# Design review: a nanobody against the GGDEF domain of VdcA

The nanobody covers a mixed surface on the GGDEF domain of VdcA, a diguanylate cyclase from Vibrio cholerae serotype O1. At its centre, a glycine-rich turn and the adjoining strands present several acidic side chains. One flank is a short helical patch of aromatic and polar residues, and the other is a longer helix leading into a pair of basic residues.

Target sequence: QQVSLIMLDIDHFKALNDNYGHLFGDQIIRAIAKRLQSLCRDGVTAYRYGGEEFALIAPHKSLRIARQFAESVRRSIEKLTVKDRRSGQSVGSITASFGVVEKIEGDSLESLIGRADGLLYEAKNLGRNRVMPL

Starting nanobody: DVQLVESGGGLVQPGGSLRLSCAASGFTSSLSRMGWFRQAPGKEREFIGAIRPNFSYAFYAVSVKGRFTISRDNSKNTLYLQMNSLRPEDTAVYYCAAAGPRGTGADNWSYWGQGTLVTVSS

Modelled complex:
Amino acid sequence: QQVSLIMLDIDHFKALNDNYGHLFGDQIIRAIAKRLQSLCRDGVTAYRYGGEEFALIAPHKSLRIARQFAESVRRSIEKLTVKDRRSGQSVGSITASFGVVEKIEGDSLESLIGRADGLLYEAKNLGRNRVMPL
Amino acid sequence: DVQLVESGGGLVQPGGSLRLSCAASGFTSSLSRMGWFRQAPGKEREFIGAIRPNFSYAFYAVSVKGRFTISRDNSKNTLYLQMNSLRPEDTAVYYCAAAGPRGTGADNWSYWGQGTLVTVSS
């Protein structure tokens, strides 16, 4: 059955925790989770995979369509403003990097995730705040 | 609180093979990735590949794809790098590294071994 996976990771999350504290990091995670939940439709589901990593499962969507959706998610995350509760200061742009794959014959769950991990790594290596593949 | 110790480096002829090991100890349950890097003399450290805990599927840098294989033995808490078809340009100090804990950044490579030298030469 046709299905695509989008793996994403919040850019520079360690630096956010180091600069603003781990409670602020938790705020960011919650804000991202809410935004993902609001954007998912047509059977797409969002999961917190662990820490600052999220997975979107997109049934019946080709690589091209899933990539387009990931790009809309990326832009939506880029527009988020998260306020540090202690200072009241907005932190500005939070960004994420994305790896997108379509399931192929022979994929296990691990190989599907691993292929997405490779593309996610590539997105980060090319400067973050982007979706791979191009 | 995570310690990584590499072994298995040495001298090998071009075209040869070598397997590196990385013994992990300490609080490893929260790691997001384990992987391998290398640093040739006068060059920046280069990513080789990585694997998630308890996965059998790894991902690799393009420069080594098809020649190098990462695997794990969970019963020994050990990560392996099998290197085949070695070339002189693979000469480097090879490092085992771990990213984590989870929630601190999946690319937060906080833990490093001391490295093991691989020399590929006639």

Numbering runs sequentially along each chain and follows no antibody scheme. In the starting design, binder R33 in CDR1 and R52 in CDR2 form salt bridges with target E53 and D117. Binder F55, Y57 and F59 in CDR2, with framework F47, lie along the target helix from E110 to Y121. The CDR3 backbone hydrogen-bonds to target N17 and E52, while binder D107 pairs with target K124 and R128.

Each variant is built on and compared with the template, meaning the best design so far. All structures and outcomes are computed predictions, and none has been confirmed by experiment.

## 1. P53T+N54S+T104S

This combination is predicted to weaken binding and is not kept. The CDR2 positions 53 and 54 have little or no target contact before or after. In CDR3, S104 hydrogen-bonds to target E52, which threonine only grazes, but binder G105 and A106 lose their backbone bonds to that glutamate. New bonds to target D9 and Y121 apparently do not compensate.

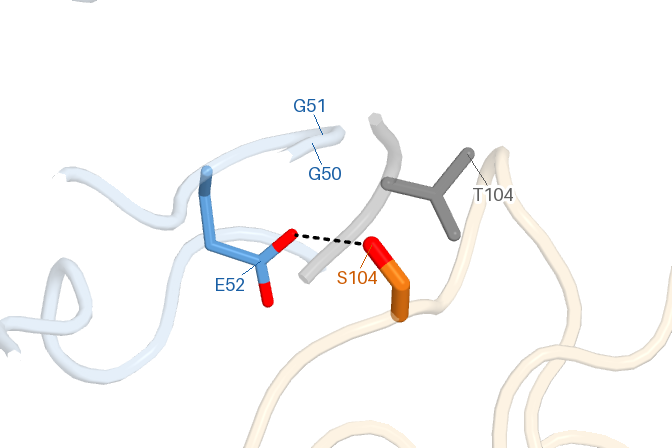
T104S near target G50, G51 and E52, with the old binder overlaid on the new pose, the old side chain in gray, the new one in orange and target residues in blue. Throughout, dashed lines are the polar contacts of just the one model drawn; a bond that most other predictions lack is treated as absent in the text.

## 2. A106R

A106R in CDR3 underperforms in silico, so alanine stays. The arginine retains the backbone bond to target E52, reaches L120 and K124, and forms salt bridges with D9, E53 and D117. Meanwhile, binder R33 loses its bridge to D117. The added charge may be competing for acidic partners that the binder already engages.

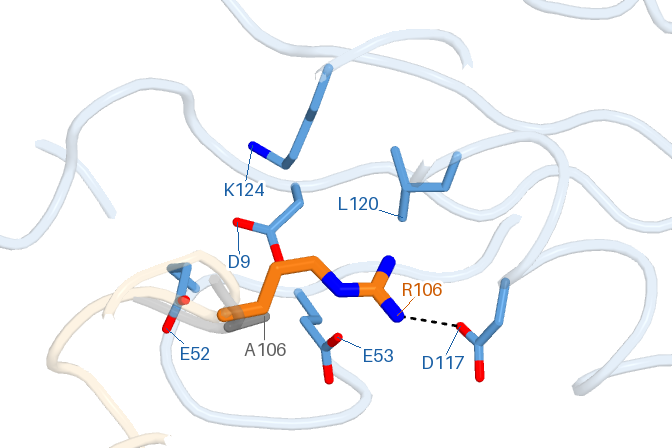
A106R among target D9, E52, E53, D117, L120 and K124.

## 3. A99T+T104S

With A99T+T104S, the modelled interface deteriorates slightly and the template stands. CDR3 position 99 has no stable target contact as either residue. Binder S104 gains a backbone bond to target E52, while binder A106 loses its own, along with its contact with target E53. The loop seems to exchange one attachment for another.

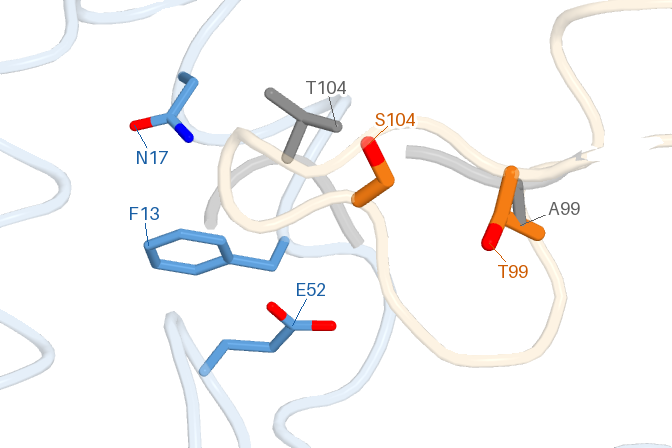
T104S and A99T, shown with target F13, N17 and E52.

## 4. R52W+S56Y

These CDR2 substitutions are predicted to be severely damaging and are discarded. In the template, R52 bridges to target E53 and D117 and rests against Y49 and I113, while the binder's S56 backbone bonds to target E110. The variant cannot be placed reliably, so its contacts are unknown. Lost charge pairing and added bulk are both plausible causes.

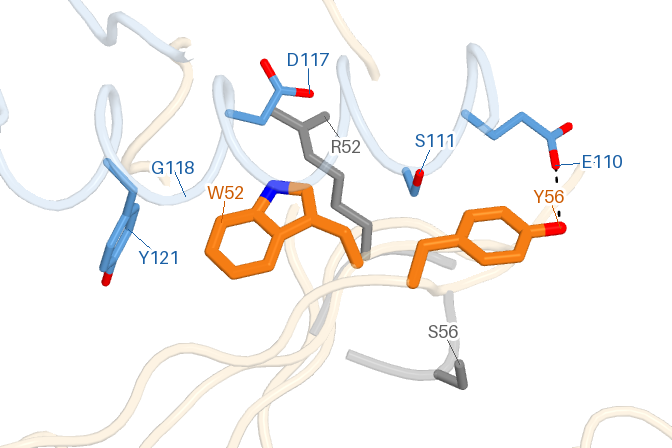
R52W and S56Y with target E110, S111, D117, G118 and Y121, the old binder overlaid on the new pose.

## 5. G103F+T104S

G103F+T104S is predicted to strengthen binding and becomes the template. Where glycine offers a backbone bond to target N17, the phenyl ring lies against F13, K14 and N17. Binder S104 hydrogen-bonds to the target's G51 backbone and to E52.

Nearby, binder P101 gains a backbone bond to target G51, and binder R102 bonds to target N17 and H22, although binder A106 and N108 give up contacts. Burying a ring against the helical patch could explain the gain, but this variant alone cannot separate the two substitutions.

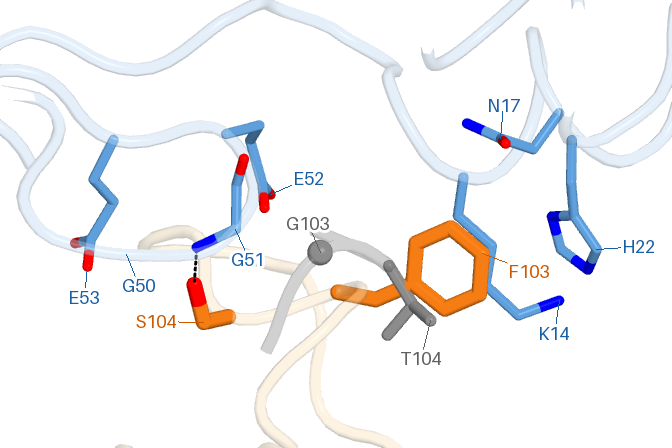
G103F and T104S with target K14, N17, H22 and G50 through E53.

## 6. R102E

Reversing this CDR3 charge is predicted to be tolerated, with no gain to displace the template. Arginine hydrogen-bonds to target N17 and the H22 backbone and forms a salt bridge with D26, whereas glutamate merely brushes the surface. Binder S104 picks up a bond to target E53. Either that compensates, or the arginine's contacts are worth less than they appear, as is common for polar contacts exposed to water.

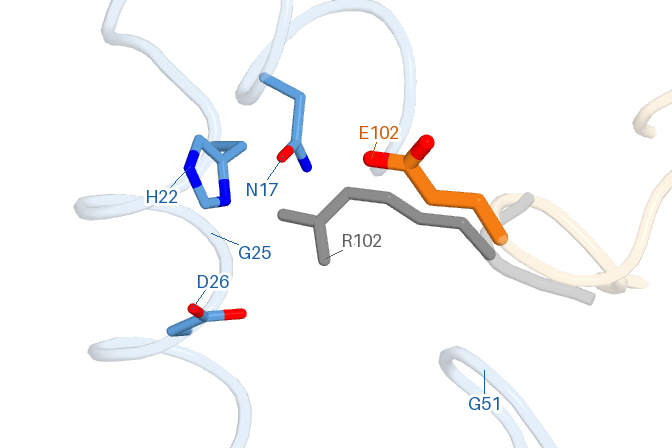
R102E beside target N17, H22, G25, D26 and G51.

## 7. P101L+R102E+F103Y

This variant performs about as well as the template in silico and is not adopted. Binder L101 loses proline's backbone bond to target G51, and binder E102 replaces the arginine's network with a hydrogen bond to target H22. Y103 covers target F13, K14 and N17 as phenylalanine does, adding a hydrogen bond to N17. In this company, either aromatic ring seems acceptable.

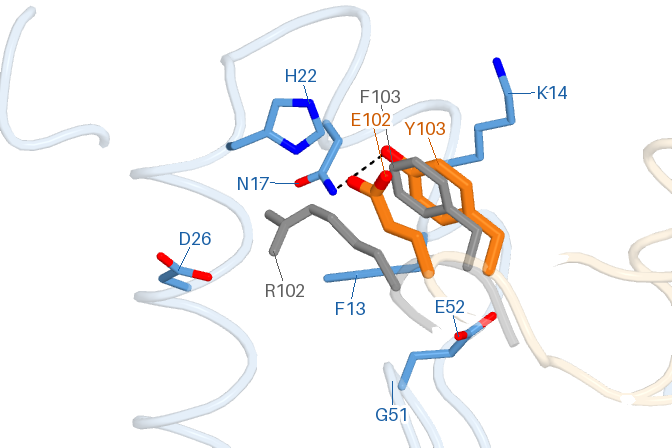
F103Y and R102E with target F13, K14, N17, H22 and D26.

## 8. Y57N+G105N+D107Q

The result is expected to be a far weaker binder and is dropped. No dependable bound arrangement emerges. In the template, Y57 covers target E110, S111 and G114, the G105 backbone bonds to target E52, and D107 pairs with target K124 and R128. The substitutions remove a ring, a flexible glycine and a negative charge together, and any of these could matter.

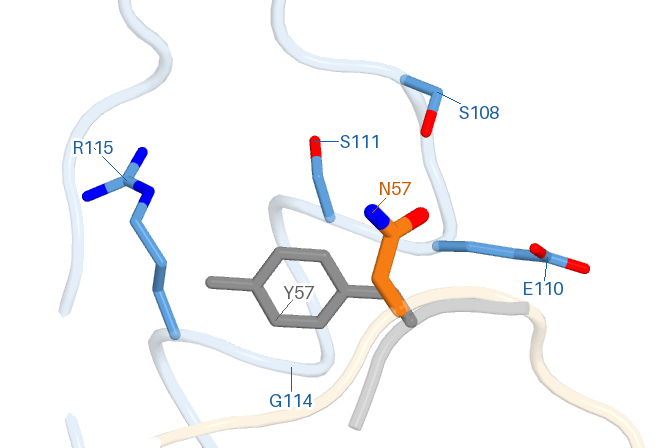
Y57N with target S108, E110, S111, G114 and R115.

## 9. R102S+G105K+D107Y

The modelled interface deteriorates sharply, and the template is unchanged. Binder Y107 finds no lasting partner in place of aspartate's salt bridges to target K124 and R128. Binder K105 touches target R128 instead of bonding to E52, which binder S102 now contacts. The whole nanobody shifts, and its R52 loses contact with target Y49 and I113. As in variant 8, positions 105 and 107 change together, so their effects cannot be separated.

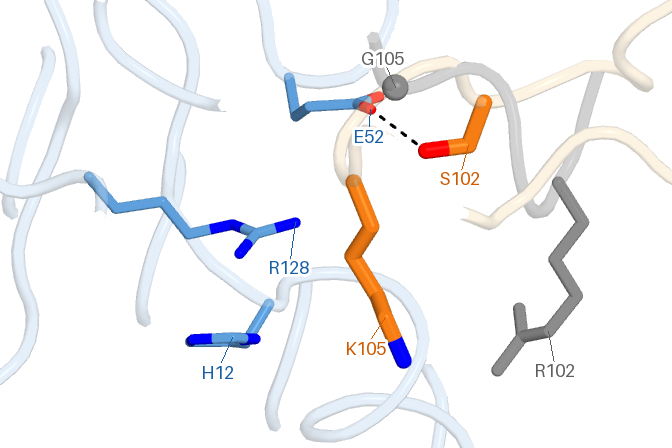
R102S and G105K with target H12, E52 and R128, the old binder overlaid on the new pose.

## 10. F55L+A99I+R102E

F55L+A99I+R102E outperforms the template in silico, and all three substitutions carry forward. Binder L55 meets target E110 and I113 as phenylalanine does, and binder I99, like alanine, has no stable target contact. E102 gives up the arginine's polar network, while binder S104 gains a hydrogen bond and close contact with target E53. Similar changes bring no benefit in variant 6, so the contacts do not explain this gain.

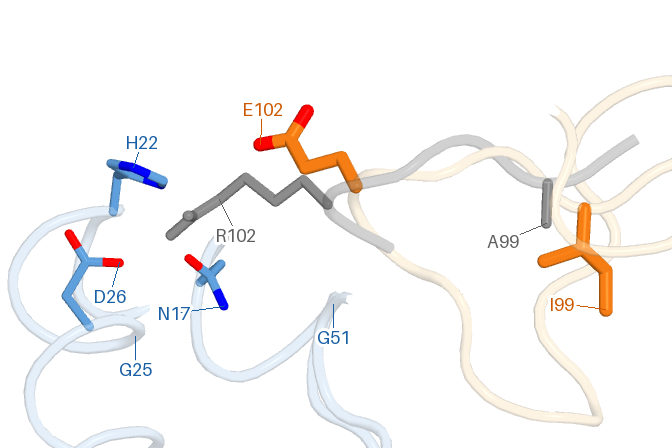
R102E and A99I, shown with target N17, H22, G25, D26 and G51.

## 11. E102R

Restoring arginine leaves predicted binding about the same, and glutamate stays. R102 leans on target H22 and hydrogen-bonds to it, where E102 makes only glancing contact. Together with variant 6, this suggests that the charge here matters little and that the gain in variant 10 comes from F55L, A99I or both.

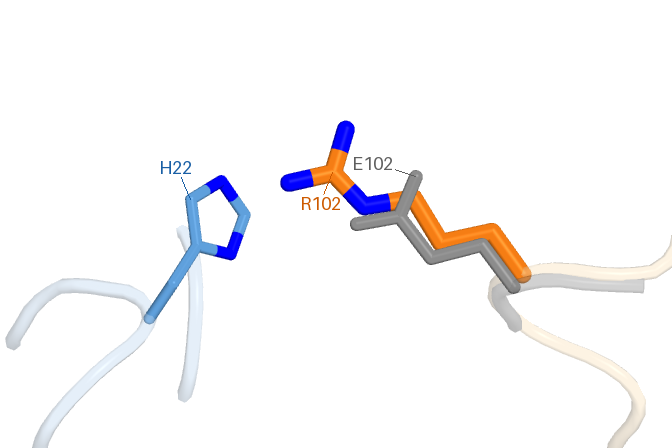
E102R next to target H22.

## 12. F103G

F103G is predicted to weaken binding greatly, so phenylalanine is retained. The ring's contacts with target F13, K14 and N17 give way to a backbone bond to E52, and binder S104 loses its bonds to target G51 and E52. This single reversion isolates the value of the ring, which probably both covers the helical patch and holds the neighbouring loop in position.

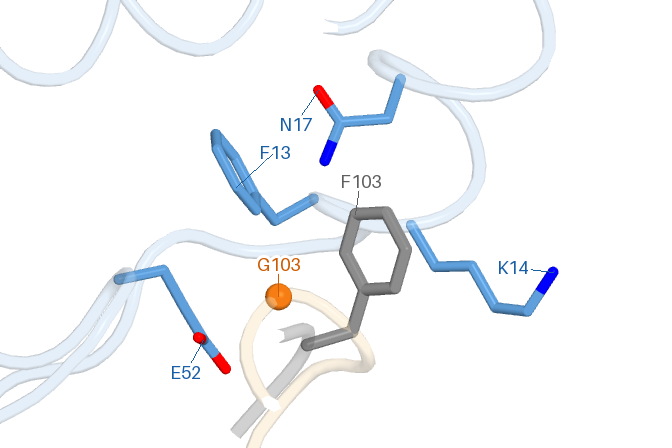
F103G with target F13, K14, N17 and E52.

## 13. S104R

S104R is predicted to be advantageous and enters the template. Arginine keeps the backbone bond to target E52, gives up serine's bond to G51, and extends along G50 and E53. A salt bridge with E53 replaces a neutral hydrogen bond, and binder S56 regains its backbone bond to target E110. A long cation appears to suit this acidic centre and, unlike the arginine in variant 2, it displaces no existing salt bridge.

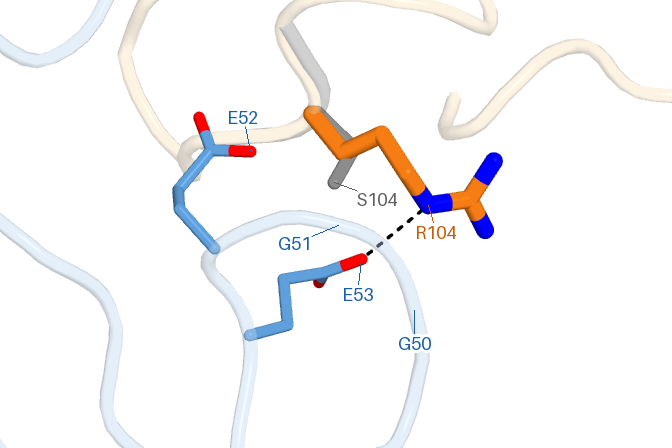
S104R against target G50, G51, E52 and E53.

## 14. P101Y+F103D+R104S

This variant underperforms in silico by a wide margin and is set aside. Binder Y101 gains contact with target G50, but D103 keeps only target K14 from the patch of F13, K14, N17 and H22 that phenylalanine covers. S104 bonds to the target's E52 backbone and lacks the bridge to E53. Losing both ring and cation probably outweighs the new contact.

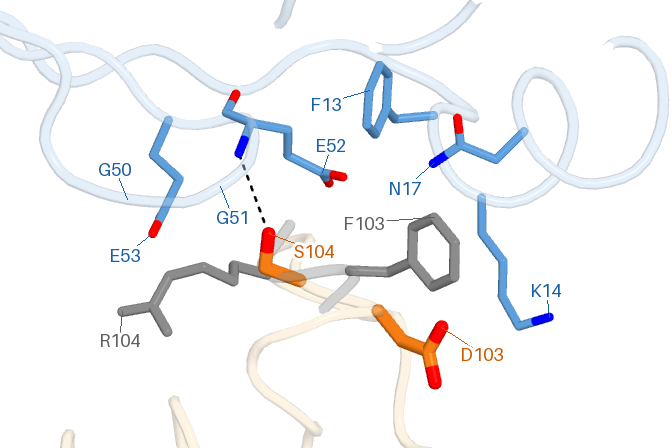
R104S and F103D with target F13, K14, N17 and G50 through E53.

## 15. L55G+F103G+R104S

Shortening these side chains is expected to give a much weaker binder, and the template holds. Binder G55 no longer reaches target E110 and I113, and neighbouring S56 loses its bonds to E110. In CDR3, G103 trades the helical patch for a backbone bond to target E52, while S104 only skims target K14 and E52. Variants 12 and 13 suggest that the CDR3 changes could suffice, leaving the cost of L55G unknown.

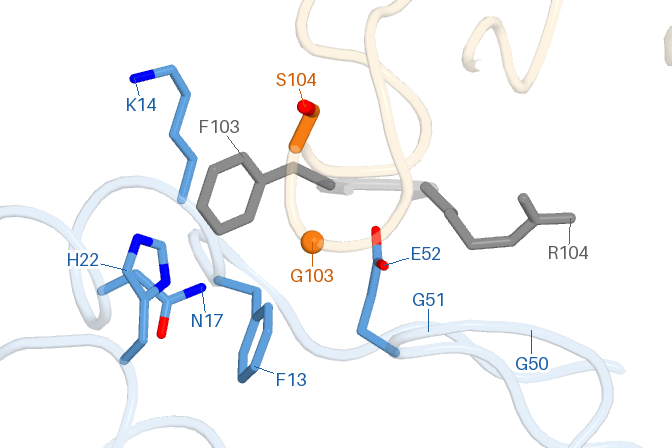
F103G and R104S with target F13, K14, N17, H22 and G50 through E52.

## 16. R104Y

R104Y is predicted to be highly damaging, so arginine remains. Tyrosine still lies against target G50 and E53, adds G51 and keeps the backbone bond to E52, but it cannot form the salt bridge. Charge is probably only part of the explanation, since the gap between serine and arginine is smaller. A rigid ring may also fit poorly against this turn.

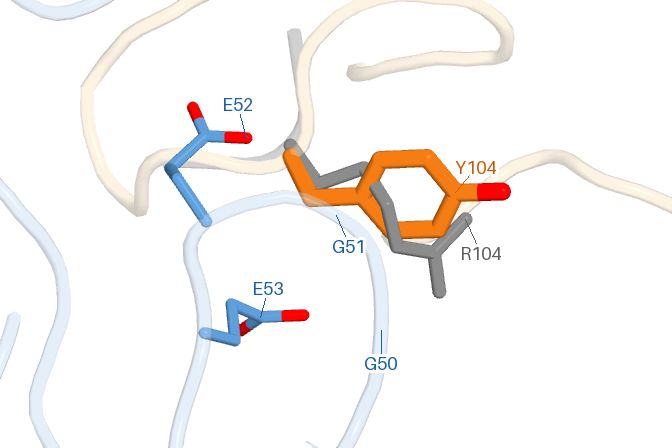
R104Y against target G50, G51, E52 and E53.

## 17. F103G

With R104 now present, F103G again causes a large deterioration in the modelled interface and is not kept. Glycine scarcely reaches the target, whereas phenylalanine covers its F13, K14, N17 and H22. Binder R104 also loses its close fit to target G50 and E53 and its backbone bond to E52, ending up near the like charge of K14. The arginine seems to depend on the adjacent ring for its placement.

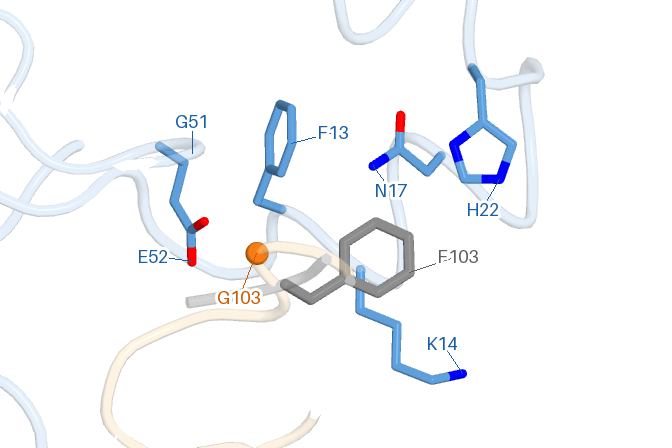
F103G with target F13, K14, N17, H22, G51 and E52.

## The resulting design and what the target favors

The best design is variant 13, which carries F55L+A99I+R102E+G103F+T104R relative to the start. It is expected to be a far stronger binder than the starting nanobody, and its interface is predicted with confidence.

Final nanobody: DVQLVESGGGLVQPGGSLRLSCAASGFTSSLSRMGWFRQAPGKEREFIGAIRPNLSYAFYAVSVKGRFTISRDNSKNTLYLQMNSLRPEDTAVYYCAAIGPEFRGADNWSYWGQGTLVTVSS

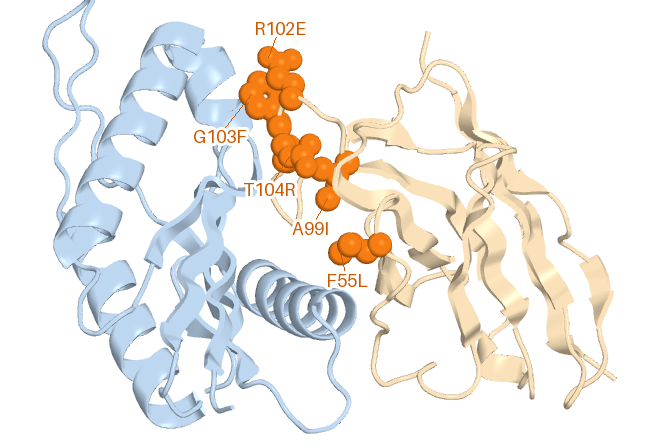
The whole final complex, with the target in pale blue, the binder in pale orange and side chains that differ from the start as orange spheres.

The predictions most clearly favor an aromatic ring at binder position 103, over target F13, K14, N17 and H22, followed by an arginine at 104 that pairs with target E53. Phenylalanine is the best-supported ring, with tyrosine tolerated in one combination. Binder L55 and I99 are favored together, though their shares are unresolved, and position 102 accepts either arginine or glutamate.

The rest of the modelled interface relies on binder R33 and R52 facing target E53 and D117, and on the binder's F47, Y57 and F59 rings along the long helix, where S56 bonds to target E110. Small residues at binder 105 and 106 offer backbone bonds to target E52 and D9, and an acid at 107 meets target K124 and R128. Most of these preferences rest on contacts or combined substitutions and are less certain.

The predictions argue against glycine at 103, tyrosine at 104 and arginine at 106, and against combinations that put aspartate at 103, bulky aromatics at 52 and 56, or replacements at both 105 and 107. They favor a binder that covers both helical flanks with rings and supplies positive charge to the acidic centre without disturbing the salt bridges already there.